The starting design is a 117-residue nanobody directed at a glycosyltransferase from Paenibacillaceae, possibly a single domain of that enzyme. All structures and binding outcomes here come from computation, and none has been measured.

Target sequence: MVPYMGWVLLSYGLAAALVHFLHGIYLRRKSTIKTMHYILVTSNHESQMEWYLRALSWYARLRGLPLRVTVLDEASEDDTLAIMQKLQAQGDMELTIIGLAAVREEDVEAQAAKTAGDAPVCIDLRIPQEAGKIPYVHV

Starting nanobody: QVQLVESGGGLVQAGDSLRLSCAASGRTDDLFYLGWFRQAPGKERERVASIITFNGHTDYADSVKGRFTISRDNAKRTLYLQMNTLKPEDTAVYYCAALDYNLRLYWGQGTQVTVSS

Co-folded model of the target and the binder:
Amino acid sequence: MVPYMGWVLLSYGLAAALVHFLHGIYLRRKSTIKTMHYILVTSNHESQMEWYLRALSWYARLRGLPLRVTVLDEASEDDTLAIMQKLQAQGDMELTIIGLAAVREEDVEAQAAKTAGDAPVCIDLRIPQEAGKIPYVHV
Amino acid sequence: QVQLVESGGGLVQAGDSLRLSCAASGRTDDLFYLGWFRQAPGKERERVASIITFNGHTDYADSVKGRFTISRDNAKRTLYLQMNTLKPEDTAVYYCAALDYNLRLYWGQGTQVTVSS
Repeated sequence: MVPYMGWVLLSYGLAAALVHFLHGIYLRRKSTIKTMHYILVTSNHESQMEWYLRALSWYARLRGLPLRVTVLDEASEDDTLAIMQKLQAQGDMELTIIGLAAVREEDVEAQAAKTAGDAPVCIDLRIPQEAGKIPYVHV
Repeated sequence: QVQLVESGGGLVQAGDSLRLSCAASGRTDDLFYLGWFRQAPGKERERVASIITFNGHTDYADSVKGRFTISRDNAKRTLYLQMNTLKPEDTAVYYCAALDYNLRLYWGQGTQVTVSS
């Protein structure tokens, strides 16, 4: 009889987890099953860029949707590009980086073949208020 | 597809002004980036000016700030580069470029700008 309270608590916890899981499935079924596609325009955002990309990744994971992020870098002089390349190498998201200072046609063409789909959400991060369009980001 | 055609290049004296035009044809509604690039002999292609179509925000290379102005006319599907106070260092082939939402990059043929001292 001593473990009875432990069993009750475990049963209640499993029921709550199941309800949460089923609720997540329900929300996913109501969503259009489409890739979330974001286009970000950036210049010199080394202190914020990792957070912005992780926030998008976290949001997509909670929604159960595939995520594609395209970042257009307008000649950043700080570590923004290096941060994005590190995140790209981790493979946690489909991240495409376009550096307009030295654009190579072949690199963009190969990426274009992979990105055909629905219209993207476009955010110009050079305008500080635009960052609020990223889930979990407050400006 | 999108086709870009530059015009307005030529030979001018230092201190003169020129206006470059880039006429876009085809499916121009899907373009989100428009820009001017230039390439001087023996140098790599560099960005001169750009405009983002969804918000109209412009950006310029430091070497041309205050002298060059990028603009566009949506009705005519034309991108402009107003080049004032030209210097011999501005001598290059100028290219119009566009990037669509499917990440396809389009280039024009280029127009020669030569600034004599």

Residues are numbered sequentially along each chain, not by an antibody scheme. The nanobody lies across the target's strands and neighbouring loops. Its CDR1 rests on target Ile39, Leu72 and Leu100, while CDR2 covers target Val41 and the stretch from Cys122 to Ile127. CDR3 reaches target Thr70, Val108 and Pro120, and the framework's Arg47 forms a salt bridge with target Glu74. Every substitution below is in the nanobody, and each mutant is built on the running best and compared with it.

What happens with Phe32→Trp + Asn55→Trp + His57→Ile + Leu103→Glu? Phe32 packs against target Ile39 and Leu72, Asn55 and His57 hydrogen-bond to target Asp124 and Arg126 respectively, and Leu103 rests on target Thr70. The combination is predicted to be strongly deleterious, and no reliable pose emerges. Trading two polar partners for bulky or greasy groups may cost hydrogen bonds, but any of the four substitutions could contribute.

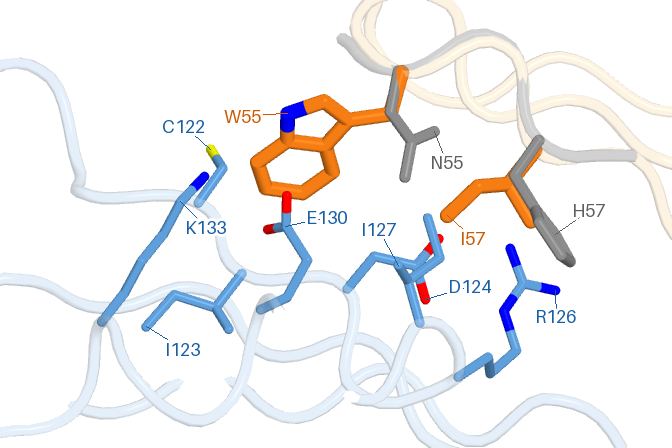
Asn55→Trp and His57→Ile, laid onto the earlier pose near target Asp124, Arg126 and Ile127, with old side chains gray, new ones orange and target residues blue. Dashes in these pictures mark polar contacts in a single prediction; only those that persist from model to model count as bonds in the text.

How does the CDR2 pair Phe54→Val + Asn55→Ile fare? Phe54 covers target Cys122, Ile123 and Asp124, and Asn55 bonds to that same aspartate. This pair is predicted to be deleterious, leaving the placement of the nanobody uncertain. Valine offers less surface than a ring and isoleucine cannot donate a side-chain hydrogen bond, so either might loosen the loop's hold.

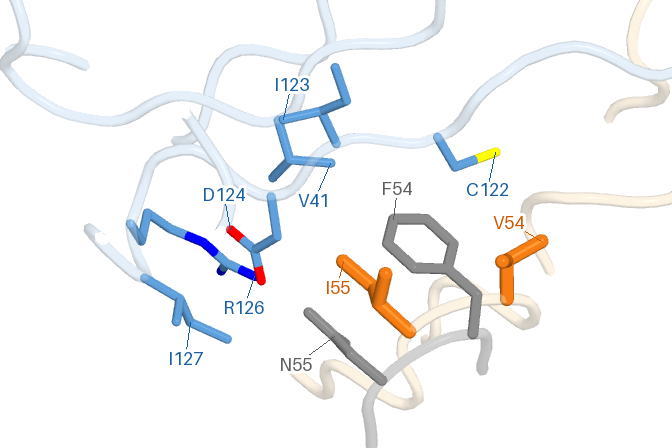
Phe54→Val and Asn55→Ile beside target Val41, Cys122, Ile123 and Asp124.

What about His57→Asp + Leu99→Val? His57 bonds to target Arg126 and packs against it and Ile127, whereas Leu99 in CDR3 only grazes target Leu72, Ile98 and Val108. The prediction is strongly deleterious, with no trustworthy pose. An aspartate near an arginine looks attractive on paper, but it may not replace the packing of the histidine ring. The shortening of Leu99 could also be responsible.

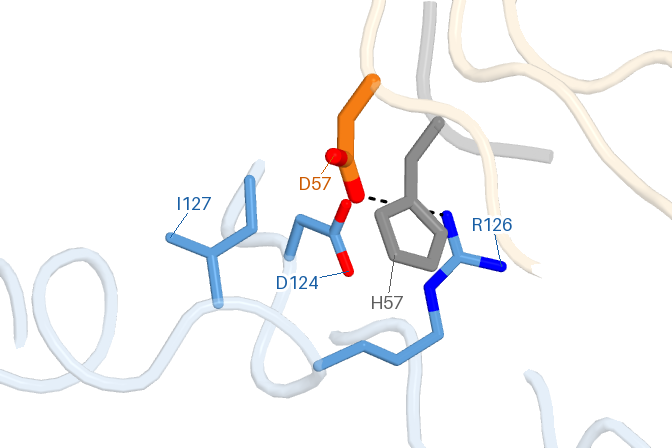
His57→Asp near target Asp124, Arg126 and Ile127.

Where does Tyr33→Trp + Ile52→Val + Asn55→Ser + Asp59→Tyr lead? Tyr33 rests on target Leu100 and Ile52 on target Val41. Asn55 bonds to target Asp124, and Asp59 sits close to the like-charged target Glu74. Together these substitutions are predicted to be beneficial, and all four enter the running best.

Trp33 spans target Leu100 and Val103, Val52 still meets Val41, and Ser55 keeps the bond to Asp124. Tyr59 packs against Glu74 without a competing charge. Elsewhere, the nanobody's Phe54 gains target Val41, although its Ser50 loses a bond to Glu74. Broader hydrophobic contact and less repulsion are plausible explanations, but no one substitution can take the credit.

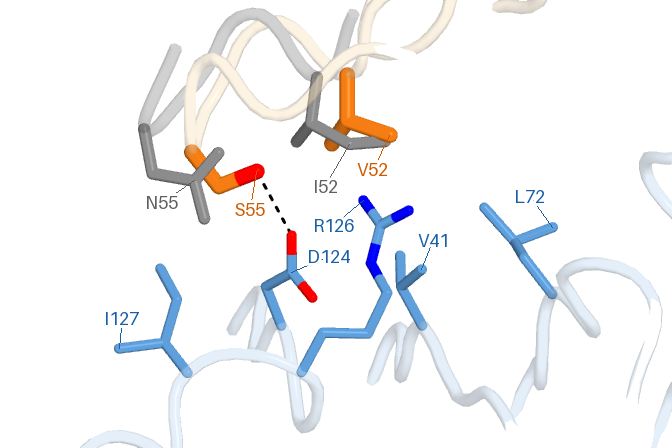
Ile52→Val and Asn55→Ser with target Val41, Leu72 and Asp124.

What follows from Phe54→Gln + Tyr101→Trp? Phe54 now lies over target Val41 as well as Cys122 to Asp124, and Tyr101 in CDR3 packs on target Ile39, Pro120 and Cys122. A strongly deleterious effect is predicted, and the complex has no dependable pose. Polar glutamine may suit a largely hydrophobic patch poorly, and tryptophan may be too broad for the tyrosine's place.

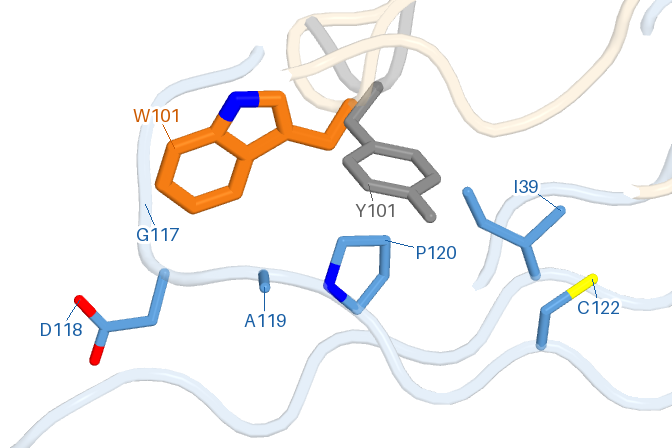
Tyr101→Trp beside target Ile39, Pro120 and Cys122.

And Phe54→Met + Ser55→Tyr + Tyr59→Arg + Tyr101→Phe? Phe54 and Tyr101 flank target Cys122, Ser55 bonds to target Asp124, and Tyr59 leans on target Glu74. This mutant, too, is predicted to be strongly deleterious, without a credible pose. Arginine might have paired with the glutamate, but any such gain is hidden. Losing the ring at 54 or crowding position 55 could outweigh it.

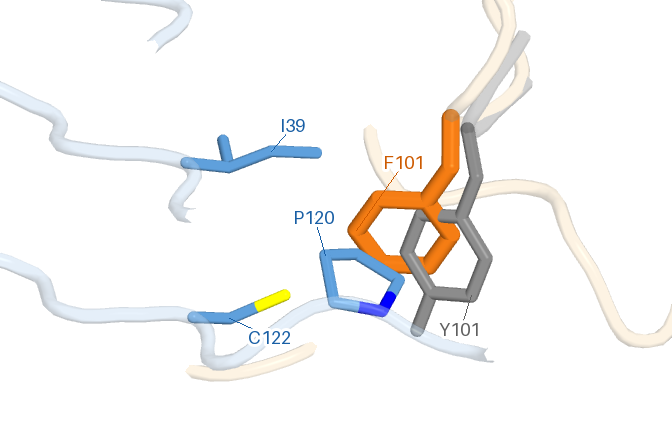
Tyr101→Phe, laid onto the earlier pose near target Ile39, Pro120 and Cys122.

What should we expect of Phe32→Ile + Tyr59→Asp? Phe32 touches target Ile39 and Leu72, and Tyr59, originally an aspartate, packs on target Glu74. The pair is predicted to be beneficial and is carried forward.

Ile32 keeps only the Ile39 contact, and Asp59 again sits near a like charge, so the direct contacts do not explain the gain. The surroundings shift, however: the nanobody's Trp33 bonds to target Glu74, Leu99 packs on target Leu72, and Tyr101 leaves target Ile39 and meets Ala119. A smaller residue at 32 may let the loops settle differently. Evidently the tyrosine at 59 is dispensable in this setting.

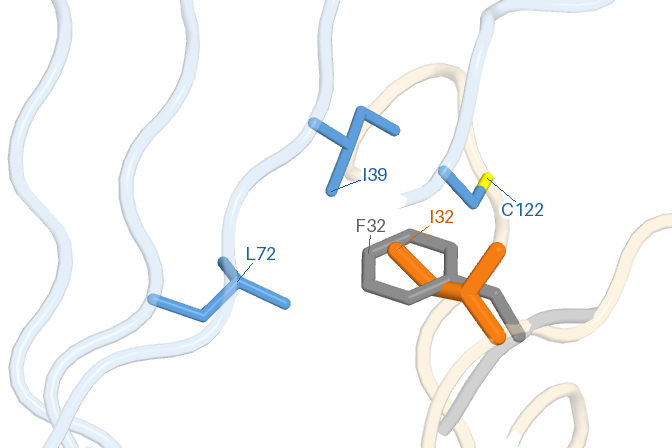
Phe32→Ile with target Ile39, Leu72 and Cys122.

How does the design respond to Ser55→Asp + Thr58→Arg + Asp59→Thr + Asn102→Tyr? Ser55 bonds to target Asp124, Thr58 brushes target Arg126, and Asp59 neighbours target Glu74. Asn102 makes a backbone-to-backbone hydrogen bond with target Ala113. The result is predicted to be strongly deleterious, and the pose is unresolved. Asp55 would face an aspartate and Arg58 an arginine, so repulsion is a reasonable suspect.

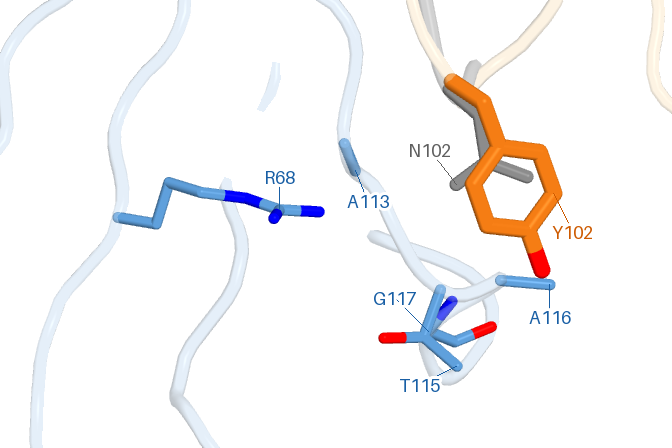
Asn102→Tyr, laid onto the earlier pose near target Ala113, Thr115, Ala116 and Gly117.

What comes of Ile32→Leu + Trp33→Tyr + Val52→Trp + Ser55→Asn? Ile32 packs on target Ile39 and Val52 on target Val41. Trp33 covers target Leu100 and bonds to Glu74, while Ser55 bonds to target Asp124. The set is predicted to be strongly deleterious.

Leu32 keeps Ile39, Trp52 reaches target Val41, Leu72 and Leu100, and Asn55 bonds to target Asp124 and Glu130. Yet Tyr33 gives up Leu100 and only skims Glu74, and the nanobody's Phe37 and Leu99 lose their packing on target Val103 and Leu72. The large Trp52 may gain its contacts at its neighbours' expense, though its effect is not isolated.

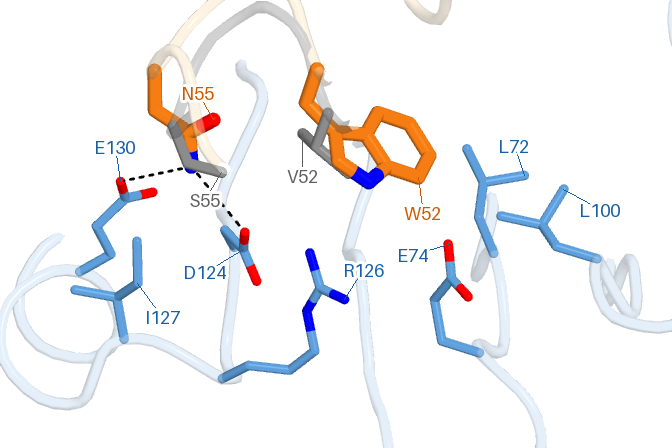
Val52→Trp and Ser55→Asn among target Leu72, Leu100, Asp124 and Glu130.

What is the effect of Phe54→Leu + Asp59→Glu + Leu103→Phe + Arg104→Thr? Phe54 occupies the patch around target Val41 and Cys122, and Asp59 lies near target Glu74. Leu103 packs on target Thr70 and Ala112, and Arg104 just reaches target Ala113. These substitutions are predicted to be strongly deleterious, and no convincing pose is found. The ring at 54 is again missing, but a longer acid near Glu74 or extra bulk at 103 might also interfere.

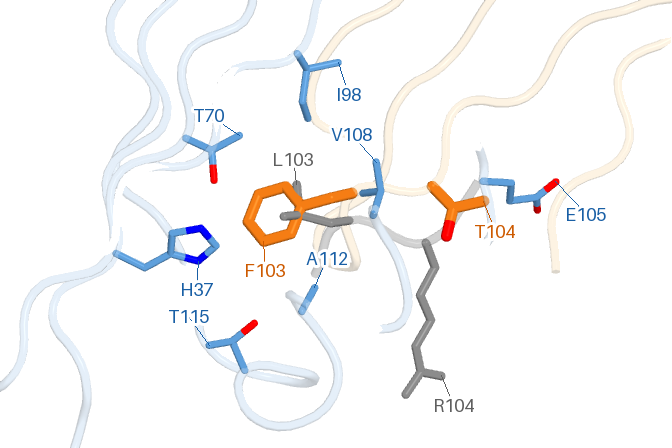
Leu103→Phe and Arg104→Thr near target Thr70, Val108 and Ala112.

How about Ser50→Tyr + Val52→Tyr + Phe54→Val + Leu105→Tyr? In the running best, Ser50 bonds to target Glu74, Val52 and Phe54 share target Val41, and Leu105 rests on target Glu105 and Val108 in a helix. The predicted effect is strongly deleterious, with the nanobody's position undetermined. Three new tyrosines may overfill their sites while Val54 underfills its own.

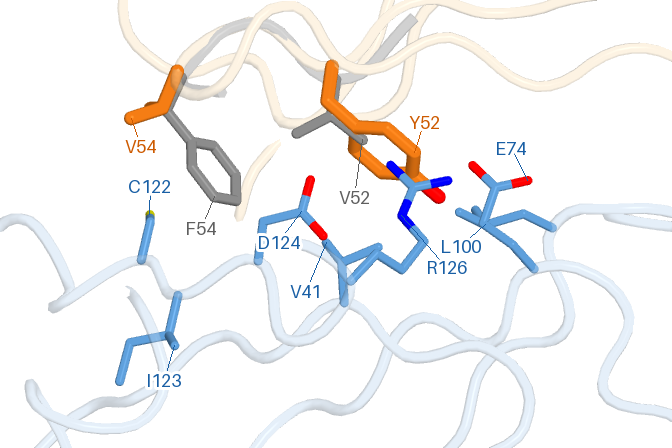
Val52→Tyr and Phe54→Val, laid onto the earlier pose near target Val41, Leu100 and Cys122.

What does Val52→Phe do alone? The valine packs only on target Val41. This substitution is predicted to be beneficial and joins the running best.

Phe52 keeps Val41 and adds target Leu100. The nanobody's Asp59 now packs on target Glu74 and forms a salt bridge with target Arg126, while Trp33 loses its bond to Glu74 and Leu99 its packing on Leu72. The ring probably fills the space between two hydrophobic side chains. Tryptophan and tyrosine were tried here only alongside other substitutions, so those mutants do not show that the site rejects rings.

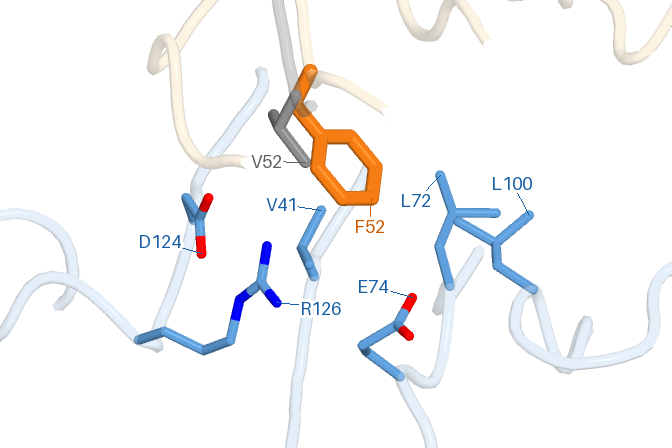
Val52→Phe with target Val41, Leu72 and Leu100.

What does Ile32→Leu do by itself? Ile32 packs on target Ile39, and the exchange alters only the branching of the side chain. It is predicted to be deleterious. Leu32 makes only glancing contact with target Ile39 and Leu72, and the nanobody's Tyr101 trades target Ala119 for Cys122. Shape appears to matter here as well as hydrophobicity.

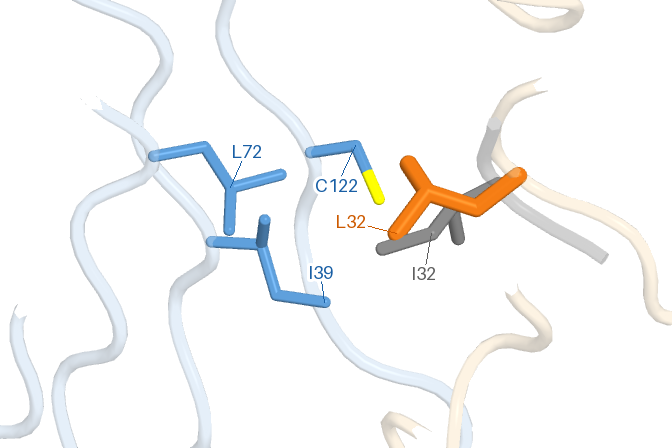
Ile32→Leu near target Ile39, Leu72 and Cys122.

Where does Tyr101→Asp leave the design? The tyrosine lies along the target loop formed by Asp118, Ala119 and Pro120. A deleterious effect is predicted. Asp101 retains only Pro120, so the likely cost is lost packing, perhaps compounded by a negative charge near target Asp118.

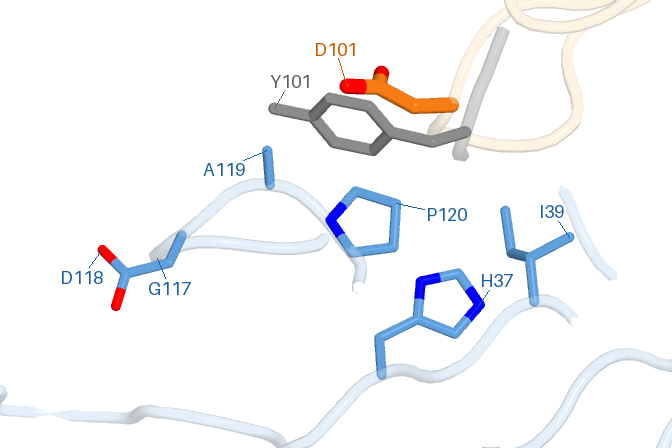
Tyr101→Asp beside target Asp118, Ala119 and Pro120.

And what of Phe54→Leu on its own? Phe54 touches target Val41, Cys122, Ile123 and Asp124. The substitution is predicted to be strongly deleterious. Leu54 holds only Cys122, Phe52 loses target Leu100, and Asp59 loses its salt bridge to target Arg126. New hydrogen bonds from Trp33 and Ser50 to target Glu74 do not compensate. The broad ring seems to position the whole of CDR2, consistent with the poor predictions for every mutant that replaces it.

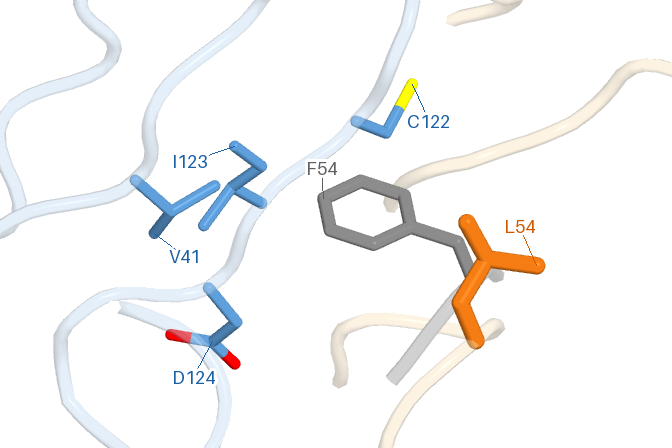
Phe54→Leu with target Val41, Cys122, Ile123 and Asp124.

The best design overall differs from the start by Phe32→Ile + Tyr33→Trp + Ile52→Phe + Asn55→Ser. It is predicted to bind far better than the starting nanobody, and its modelled interface is of moderate confidence.

Final nanobody: QVQLVESGGGLVQAGDSLRLSCAASGRTDDLIWLGWFRQAPGKERERVASIFTFSGHTDYADSVKGRFTISRDNAKRTLYLQMNTLKPEDTAVYYCAALDYNLRLYWGQGTQVTVSS

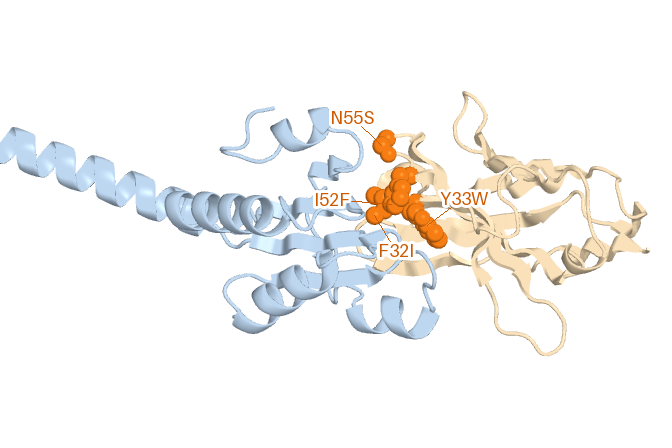
The whole final complex, with the target pale blue, the nanobody pale orange and the side chains that differ from the start as orange spheres.

The predictions favor phenylalanines at nanobody positions 52 and 54, covering target Val41, Leu100 and Cys122 to Asp124. They favor isoleucine over leucine at 32, against target Ile39, and tyrosine over aspartate at 101, along the target's Asp118 to Pro120 loop. With less direct evidence, they support Trp33 on target Leu100, a small hydrogen-bonding residue at 55 for target Asp124, and His57 and Asp59 beside target Arg126. Arg47, paired with target Glu74, and the leucines at 103 and 105 complete the modelled interface. Above all, the predictions argue against giving up the ring at 54. More tentatively, they disfavor bulky, greasy or acidic residues at 55, and several large side chains crowded into CDR2 at once.